The starting design was a 75-residue helical minibinder, rich in acidic residues, directed at the bacterial large ribosomal subunit protein uL11. The calculation could not place it on the target with confidence. Every structure and every effect on binding described here was predicted by computer rather than measured.

Target sequence: MAKHIIAVRRLILNAGKATPAYPVGPILGTYGINLGIFVKDYNAQTAALAGYEVPVEVTIYTDRSFTMRVLQPTVASLLRHAAGIKKGASEPGRQKAGRITREQLRHIAERKMAEFSVIDLAGAEKVVAGTASSMGIEITN

Starting binder: SDDDDNAQLEFIDDLVVEAYEAMKDPEAAEALKRAYIKRGLLSAEQAEALVELVYEFKERGIDPNEILEALARLQ

Here is the predicted structure of the unmutated complex.
């Protein structure tokens, strides 16, 4: 019997630190795939990205097998690393949690543009700039 | 065939993740909605409703995985 896709799901996980607990279990567990195998594979593929939040796209088939596609880190995590701030540091930093240059912002936008559907570079830069502003990250020359 | 139906199911999660990463900026939101409508996967009304929901949750500090979990439960 040929297998068919029954679902395609995305999750946002901490690179190298996935477990079968939340959010993996609640999002993927209803499909009956082997969550242990999933987390091992995700962690192996994202080991070099430790410290980033990295989304993954999971394709699930009728025989309960799956494939995965690891995506680029989230804009928020790319900004945190570029600004040199730790996860959660934006909470204690009132209005100024960190700084990035416009060149760093453009590099992040270019990196994410390949994954965004039909968003040109100007649109991608607006997304990254808006996220930086919401995190209290200043953009300098 | 069944491949077309499965393709339609994948885009809700994609839109949630992409919308959550975007700031609530009218130009960015409009570009995102146009991309999903152009691909024929969501109506204009569906895309608008979903993007607005994601932005509301983001402003409330709700984790995007909570949105994705809620969608899984609607099955």
């Amino acid at each position: 019997m040929a297998k068919h896709i029954i679902a395609v799901r995305r999750l946002i996980l901490n690179a190298g630190k996935a477990t079968p607990a939340y959010p993996v279990g609640p999002i993927l567990g209803t499909y009956g795939i082997n969550l242990g195998i999933f987390v091992k594979d995700y962690n192996a593929q994202t080991a070099a990205l430790a410290g980033y939040e990295v989304p993954v796209e999971v394709t699930i088939y009728t025989d309960r097998s799956f494939t995965m596609r690891v995506l680029q880190p989230t804009v928020a995590s790319l900004l945190r690393h570029a600004a040199g701030i730790k996860k959660g540091a934006s909470e204690p930093g009132r209005q100024k949690a960190g700084r990035i240059t416009r060149e760093q912002l453009r590099h992040i936008a270019e990196r994410k543009m390949a994954e965004f559907s039909v968003i040109d570079l100007a649109g991608a830069e607006k997304v990254v700039a808006g996220t930086a502003s919401s995190m209290g990250i200043e953009i300098t020359n | 065939s069944d491949d077309d139906d499965n393709a339609q199911l994948e885009f809700i999660d994609d839109l949630v993740v992409e919308a959550y990463e975007a700031m609530k900026d009218p130009e960015a939101a409009e570009a995102l909605k146009r991309a999903y409508i152009k691909r024929g996967l969501l109506s204009a009304e569906q895309a608008e409703a979903l993007v607005e929901l994601v932005y509301e949750f983001k402003e409330r500090g709700i984790d995007p995985n909570e949105i994705l979990e809620a969608l899984a439960r609607l099955q």

Each round modified the reference, the best design up to that point. Substitutions were always in the binder, and target residues are identified as such.

## Round 1

N65→Y put an aromatic ring on helix 4, at a position with no assignable contacts. The variant was disfavored by the calculation. It also lacked a reliable placement, leaving the loss unexplained.

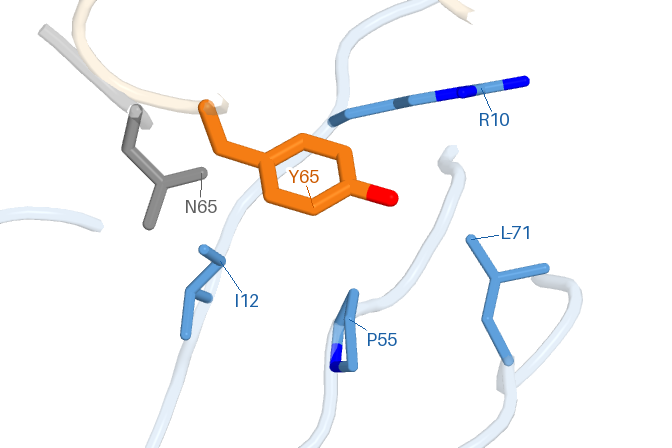
N65→Y near target R10, I12, P55 and L71, with the old binder laid onto the new pose (old side chain gray, new orange, target residues blue). Each close-up shows one of several predicted models, with close polar atoms joined by dashes; the description keeps to bonds found in a majority of the models.

## Round 2

E10→Q and D14→A removed acids from helix 1, and L71→P altered helix 4; none had known partners. Predicted binding was weaker, and no pose emerged. Proline may have disturbed the helix, but its effect was not isolated.

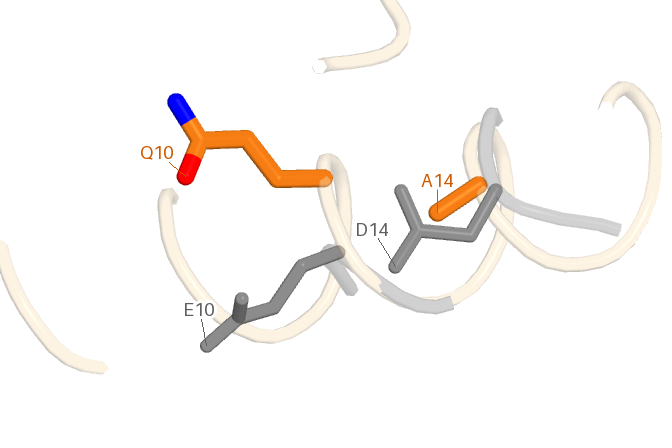
E10→Q and D14→A, with the old binder laid onto the new pose and no target residue close enough to draw.

## Round 3

D13→N in helix 1 accompanied P64→T and L68→R in helix 4 of the still unplaced reference. The combination came out behind in the prediction, with no dependable contacts to show why.

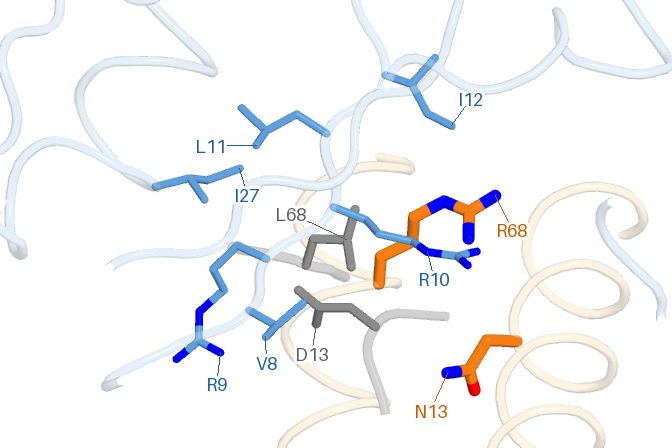
L68→R and D13→N with target V8, R9, R10, L11, I12 and I27.

## Round 4

E66→K reversed a helix 4 charge whose surroundings on the target were undefined. This was a predicted loss. The placement remained uncertain and offered no explanation.

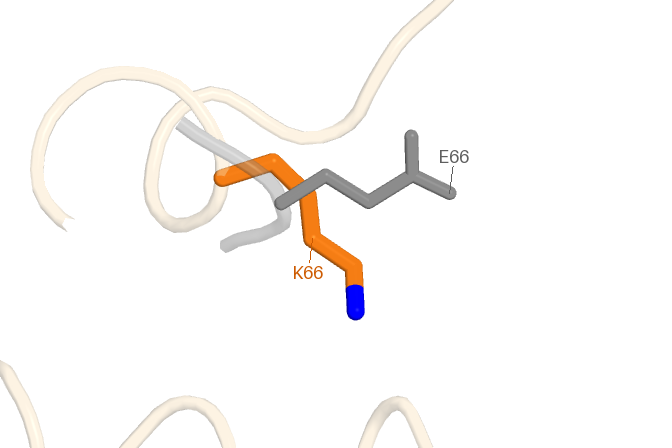
E66→K, with the old binder laid onto the new pose and no target residue within drawing range.

## Round 5

K24→A shortened a helix 1 lysine with no established contacts. The calculation favored it, and it became the reference. The binder now had a confident pose, with A24 against target G130. A glycine in a helix allows close approach, so a methyl group probably fitted there better than a long, charged chain.

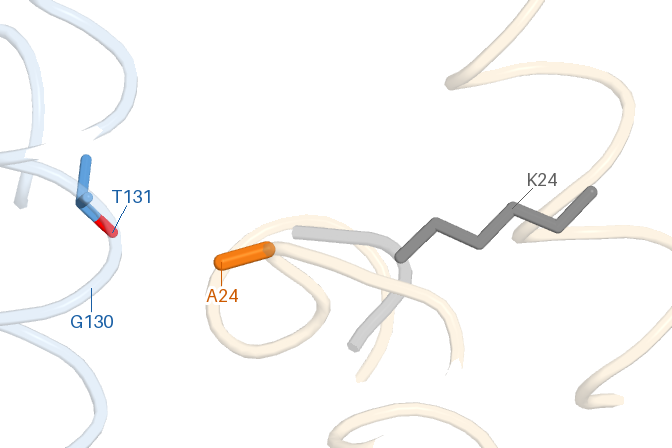
K24→A beside target G130 and T131, with the old binder laid onto the new pose.

## Round 6

D13→S changed a helix 1 aspartate that lay against target R9 and R10, forming a salt bridge with the first and a hydrogen bond to the backbone of the second. Predicted binding weakened, and the pose became uncertain. Serine can hydrogen-bond, but presumably could not make up for the missing charge.

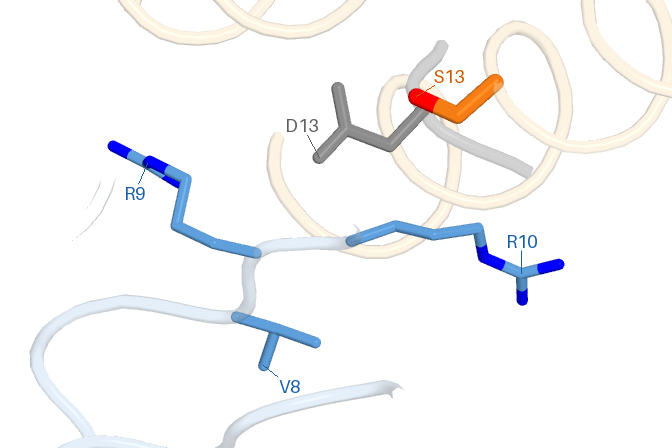
D13→S with target V8, R9 and R10.

## Round 7

E18→M replaced a helix 1 glutamate that touched target F116 and hydrogen-bonded to target S117 and the backbone of S117 and V118. The predicted loss was large. No reliable pose remained, plausibly because methionine offered that loop's backbone no good polar partner.

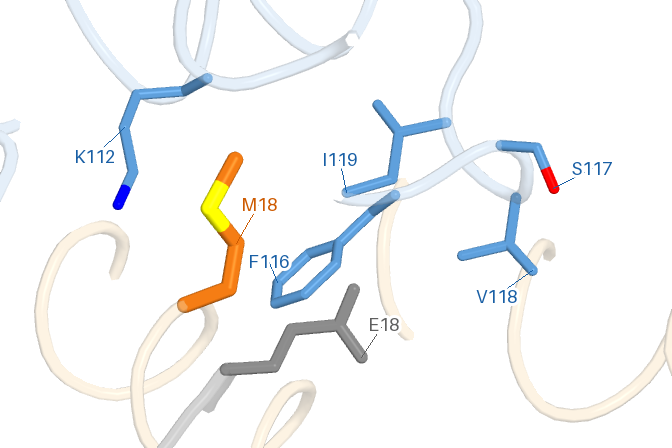
E18→M among target K112, F116, S117, V118 and I119.

## Round 8

D14→W, E21→T and R39→L came together. On helix 1, D14 had paired with target R10, near the like charge of target E57. E21 had touched target T74, hydrogen-bonded to the target V75 backbone and paired with target K112. R39, on helix 2, had grazed target S117 and V118.

The variant was disfavored by the calculation and could not be placed. Losing the salt bridges was a likely cause, though no single substitution could be blamed.

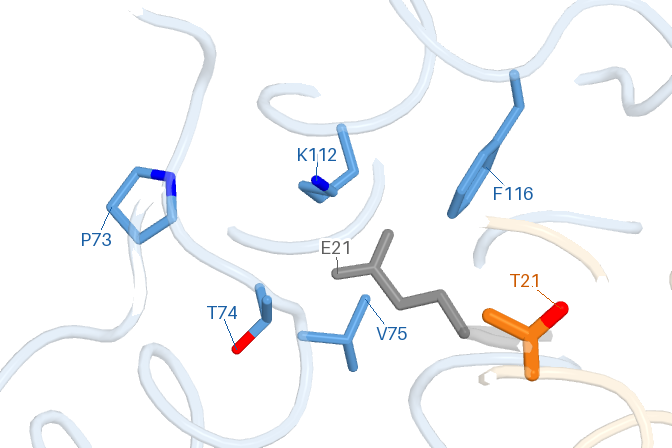
E21→T laid onto the earlier pose, near target T74, V75, K112 and F116.

## Round 9

D13→F put an aromatic ring in place of the aspartate that engaged target R9 and R10. It came out far behind in the prediction, without a settled pose. Together with the serine result, this suggested that the site needed the carboxylate and tolerated nonpolar bulk especially poorly.

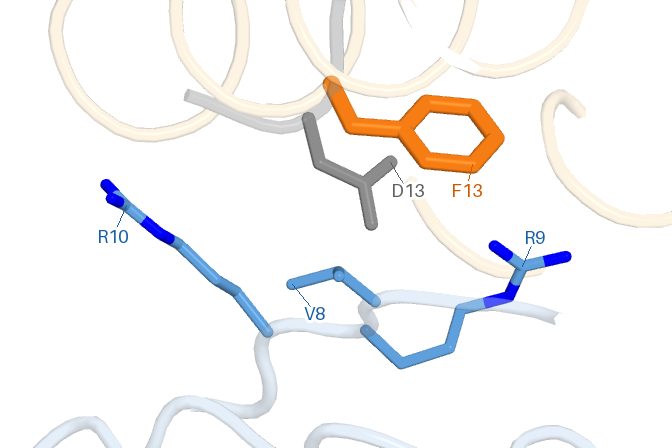
D13→F with target V8, R9 and R10.

## Round 10

A72→G removed a methyl group from helix 4, where alanine had only brushed target R9. This brought a predicted gain and was carried forward. G72 remained just as peripheral, while binder E18 gained packing against target S117 and I119. A subtle readjustment may have helped, but the local contacts did not explain it.

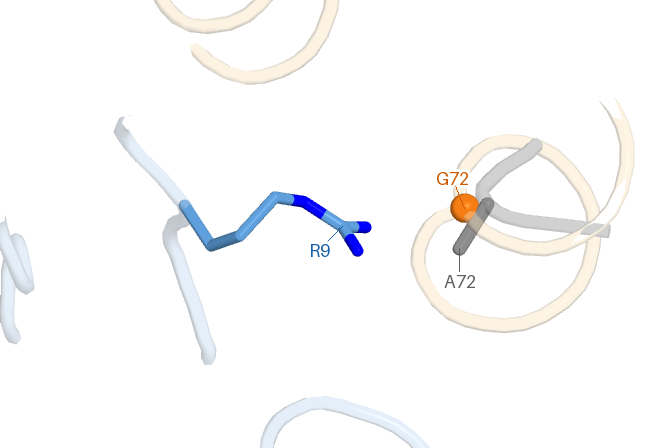
A72→G near target R9.

## Round 11

E21→Q neutralized the glutamate that met target T74, the V75 backbone and K112. Predicted binding was much weaker, and the pose was no longer reliable. Glutamine has nearly the same shape, so the charge pairing with target K112 probably mattered.

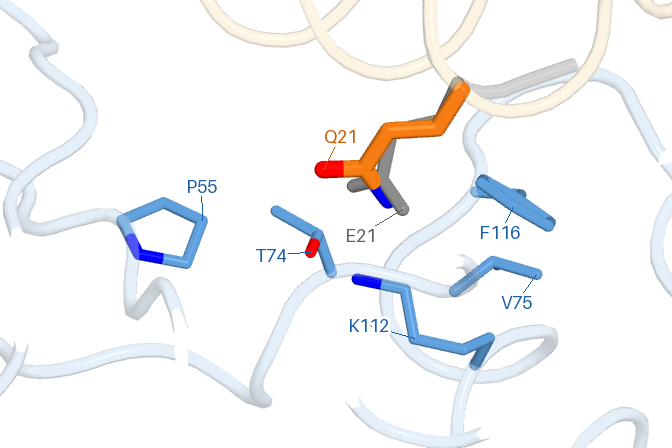
E21→Q laid onto the earlier pose, near target T74, V75, K112 and F116.

## Round 12

N6→V, L9→Q and E18→N all changed helix 1. N6 had lightly contacted target I5, I6 and A7, and L9 had grazed target V8. E18 had rested on target F116, S117 and I119, with hydrogen bonds to target S117 and V118.

The set was strongly favored by the calculation and became the reference. V6 packed against target I6 and A7, and Q9 against target R9. N18 retained contact with target F116 and hydrogen-bonded to the target E115 backbone. Binder E21 gained packing with target V75 and F116, as did A24 with target V127, while binder A22, Y36 and R39 lost contacts. Closer packing along the target strand and a shorter polar residue at 18 may both have helped, but their shares could not be separated.

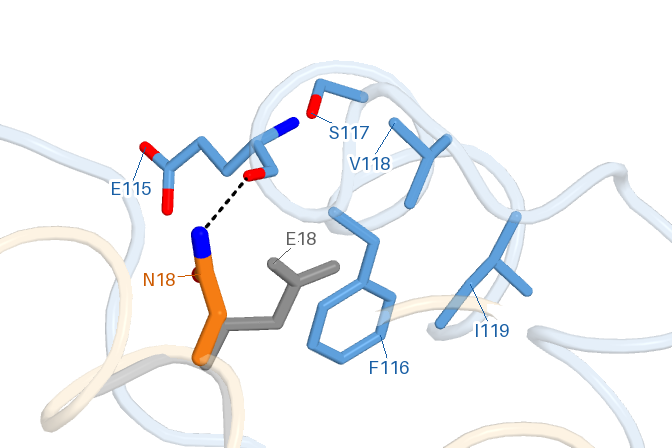
E18→N beside target E115, F116, S117, V118 and I119.

## Round 13

K33→R kept the charge at a helix 2 position without lasting target contact. It came out behind in the prediction. R33 found no steady partner either, while binder N18 lost its bond to target E115, and A24 and D25 lost contact with target V127. The effect appeared to be indirect.

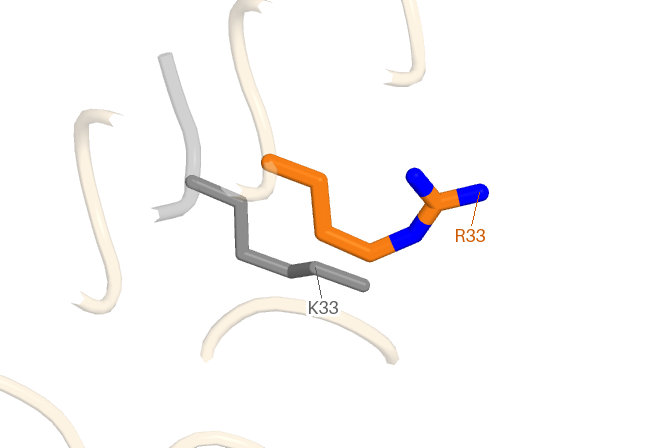
K33→R, with no target residue close enough to draw.

## Round 14

N18→H, E21→Y and A24→Q enlarged three helix 1 residues. N18 had engaged target E115 and F116; E21, target T74, V75, K112 and F116; and A24, target V127, G130 and T131. A large predicted loss followed, with no trustworthy pose. The missing charge at 21 could have sufficed, though crowding may have contributed.

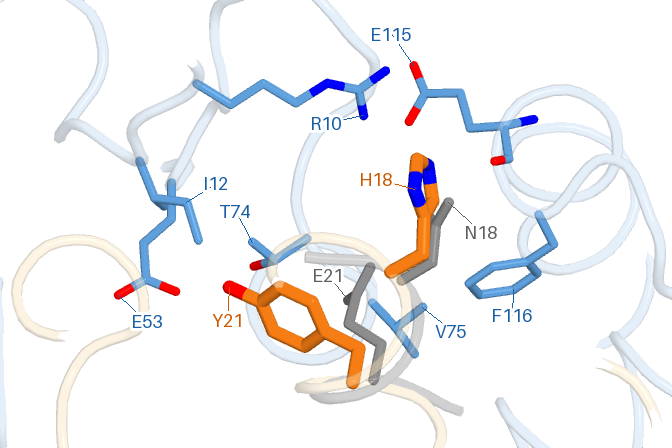
E21→Y and N18→H laid onto the earlier pose, with target residues including T74, V75, E115 and F116.

## Round 15

L68→Y altered a helix 4 residue whose backbone hydrogen-bonded to target R9. The calculation strongly disfavored it. Y68 lay against target R10 and the pose shifted: binder D25 reached target G130, but V6 and Q9 lost their packing with target I6, A7 and R9. The larger ring may have levered helix 1 away from that strand.

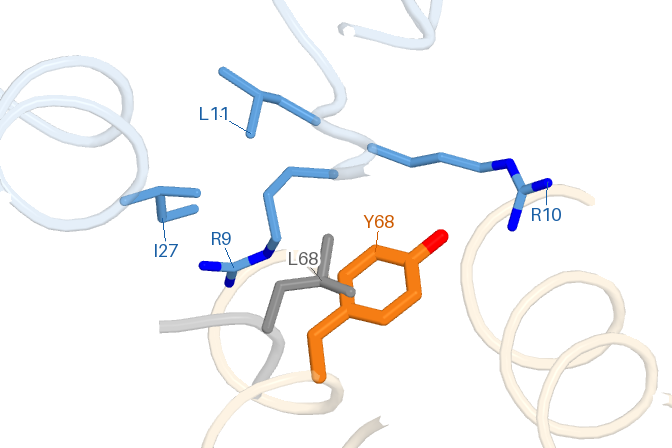
L68→Y with target R9, R10, L11 and I27.

## Round 16

N18→S, E21→R and E66→K were combined. N18 had bonded to the target E115 backbone, E21 had paired with target K112, and the E66 backbone had bonded to target Y22. Predicted binding was far weaker, and the binder could not be placed. Arginine at 21 would be expected to repel target K112, although it was not tested alone.

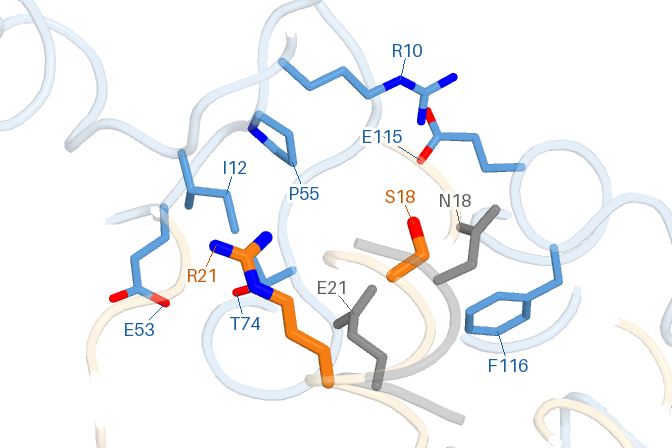
E21→R and N18→S laid onto the earlier pose, with target residues including T74, E115 and F116.

## Round 17

E21→Q was repeated in the newer reference, where the glutamate touched target T74, V75 and F116, bonded to the V75 backbone and paired with target K112. It again came out far behind in the prediction and lost its defined pose. The added packing apparently could not compensate for the charge.

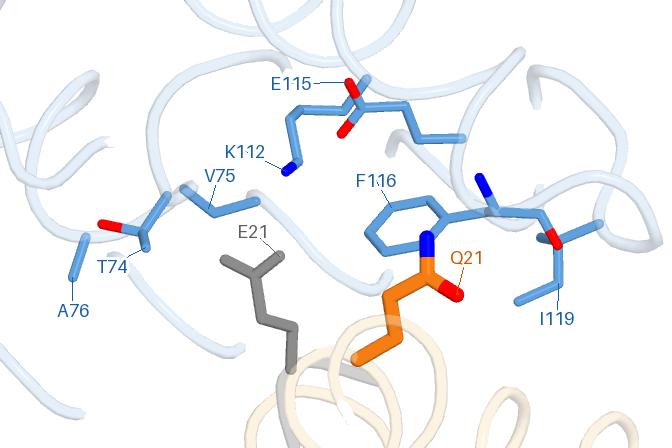
E21→Q laid onto the earlier pose, with target residues including T74, V75, K112 and F116.

## The final design

The best design came from round 12 and carried N6→V, L9→Q, E18→N, K24→A and A72→G. Its predicted binding was far stronger than that of the start, with a confidently modelled interface.

Final binder: SDDDDVAQQEFIDDLVVNAYEAMADPEAAEALKRAYIKRGLLSAEQAEALVELVYEFKERGIDPNEILEALGRLQ

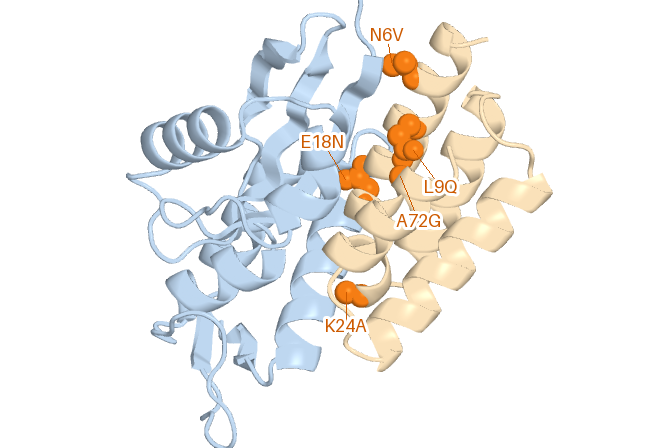
The final complex, with the target pale blue, the binder pale orange and side chains that differ from the start as orange spheres.

The predictions favored a binder whose helix 1 spanned the target strand around R9 and R10 and the target helices bearing K112 and G130. The clearest preferences were for acids at binder positions 13 and 21, each combining a salt bridge with a hydrogen bond to target backbone. Small residues were also favored: alanine at 24, facing target G130, and glycine at 72, for less clear reasons. Hydrophobic V6, polar Q9 and hydrogen-bonding N18 were supported only as a group. Helix 4 supplied a second surface, with binder residues 64 to 69 meeting target R9, I12, Y22, P23, P26 and I27.

The predictions argued against removing either key acid, even by substituting glutamine at 21. They also disfavored methionine in place of a hydrogen-bonding residue at 18, lysine at 24, tyrosine at 68 and, away from the interface, arginine at 33.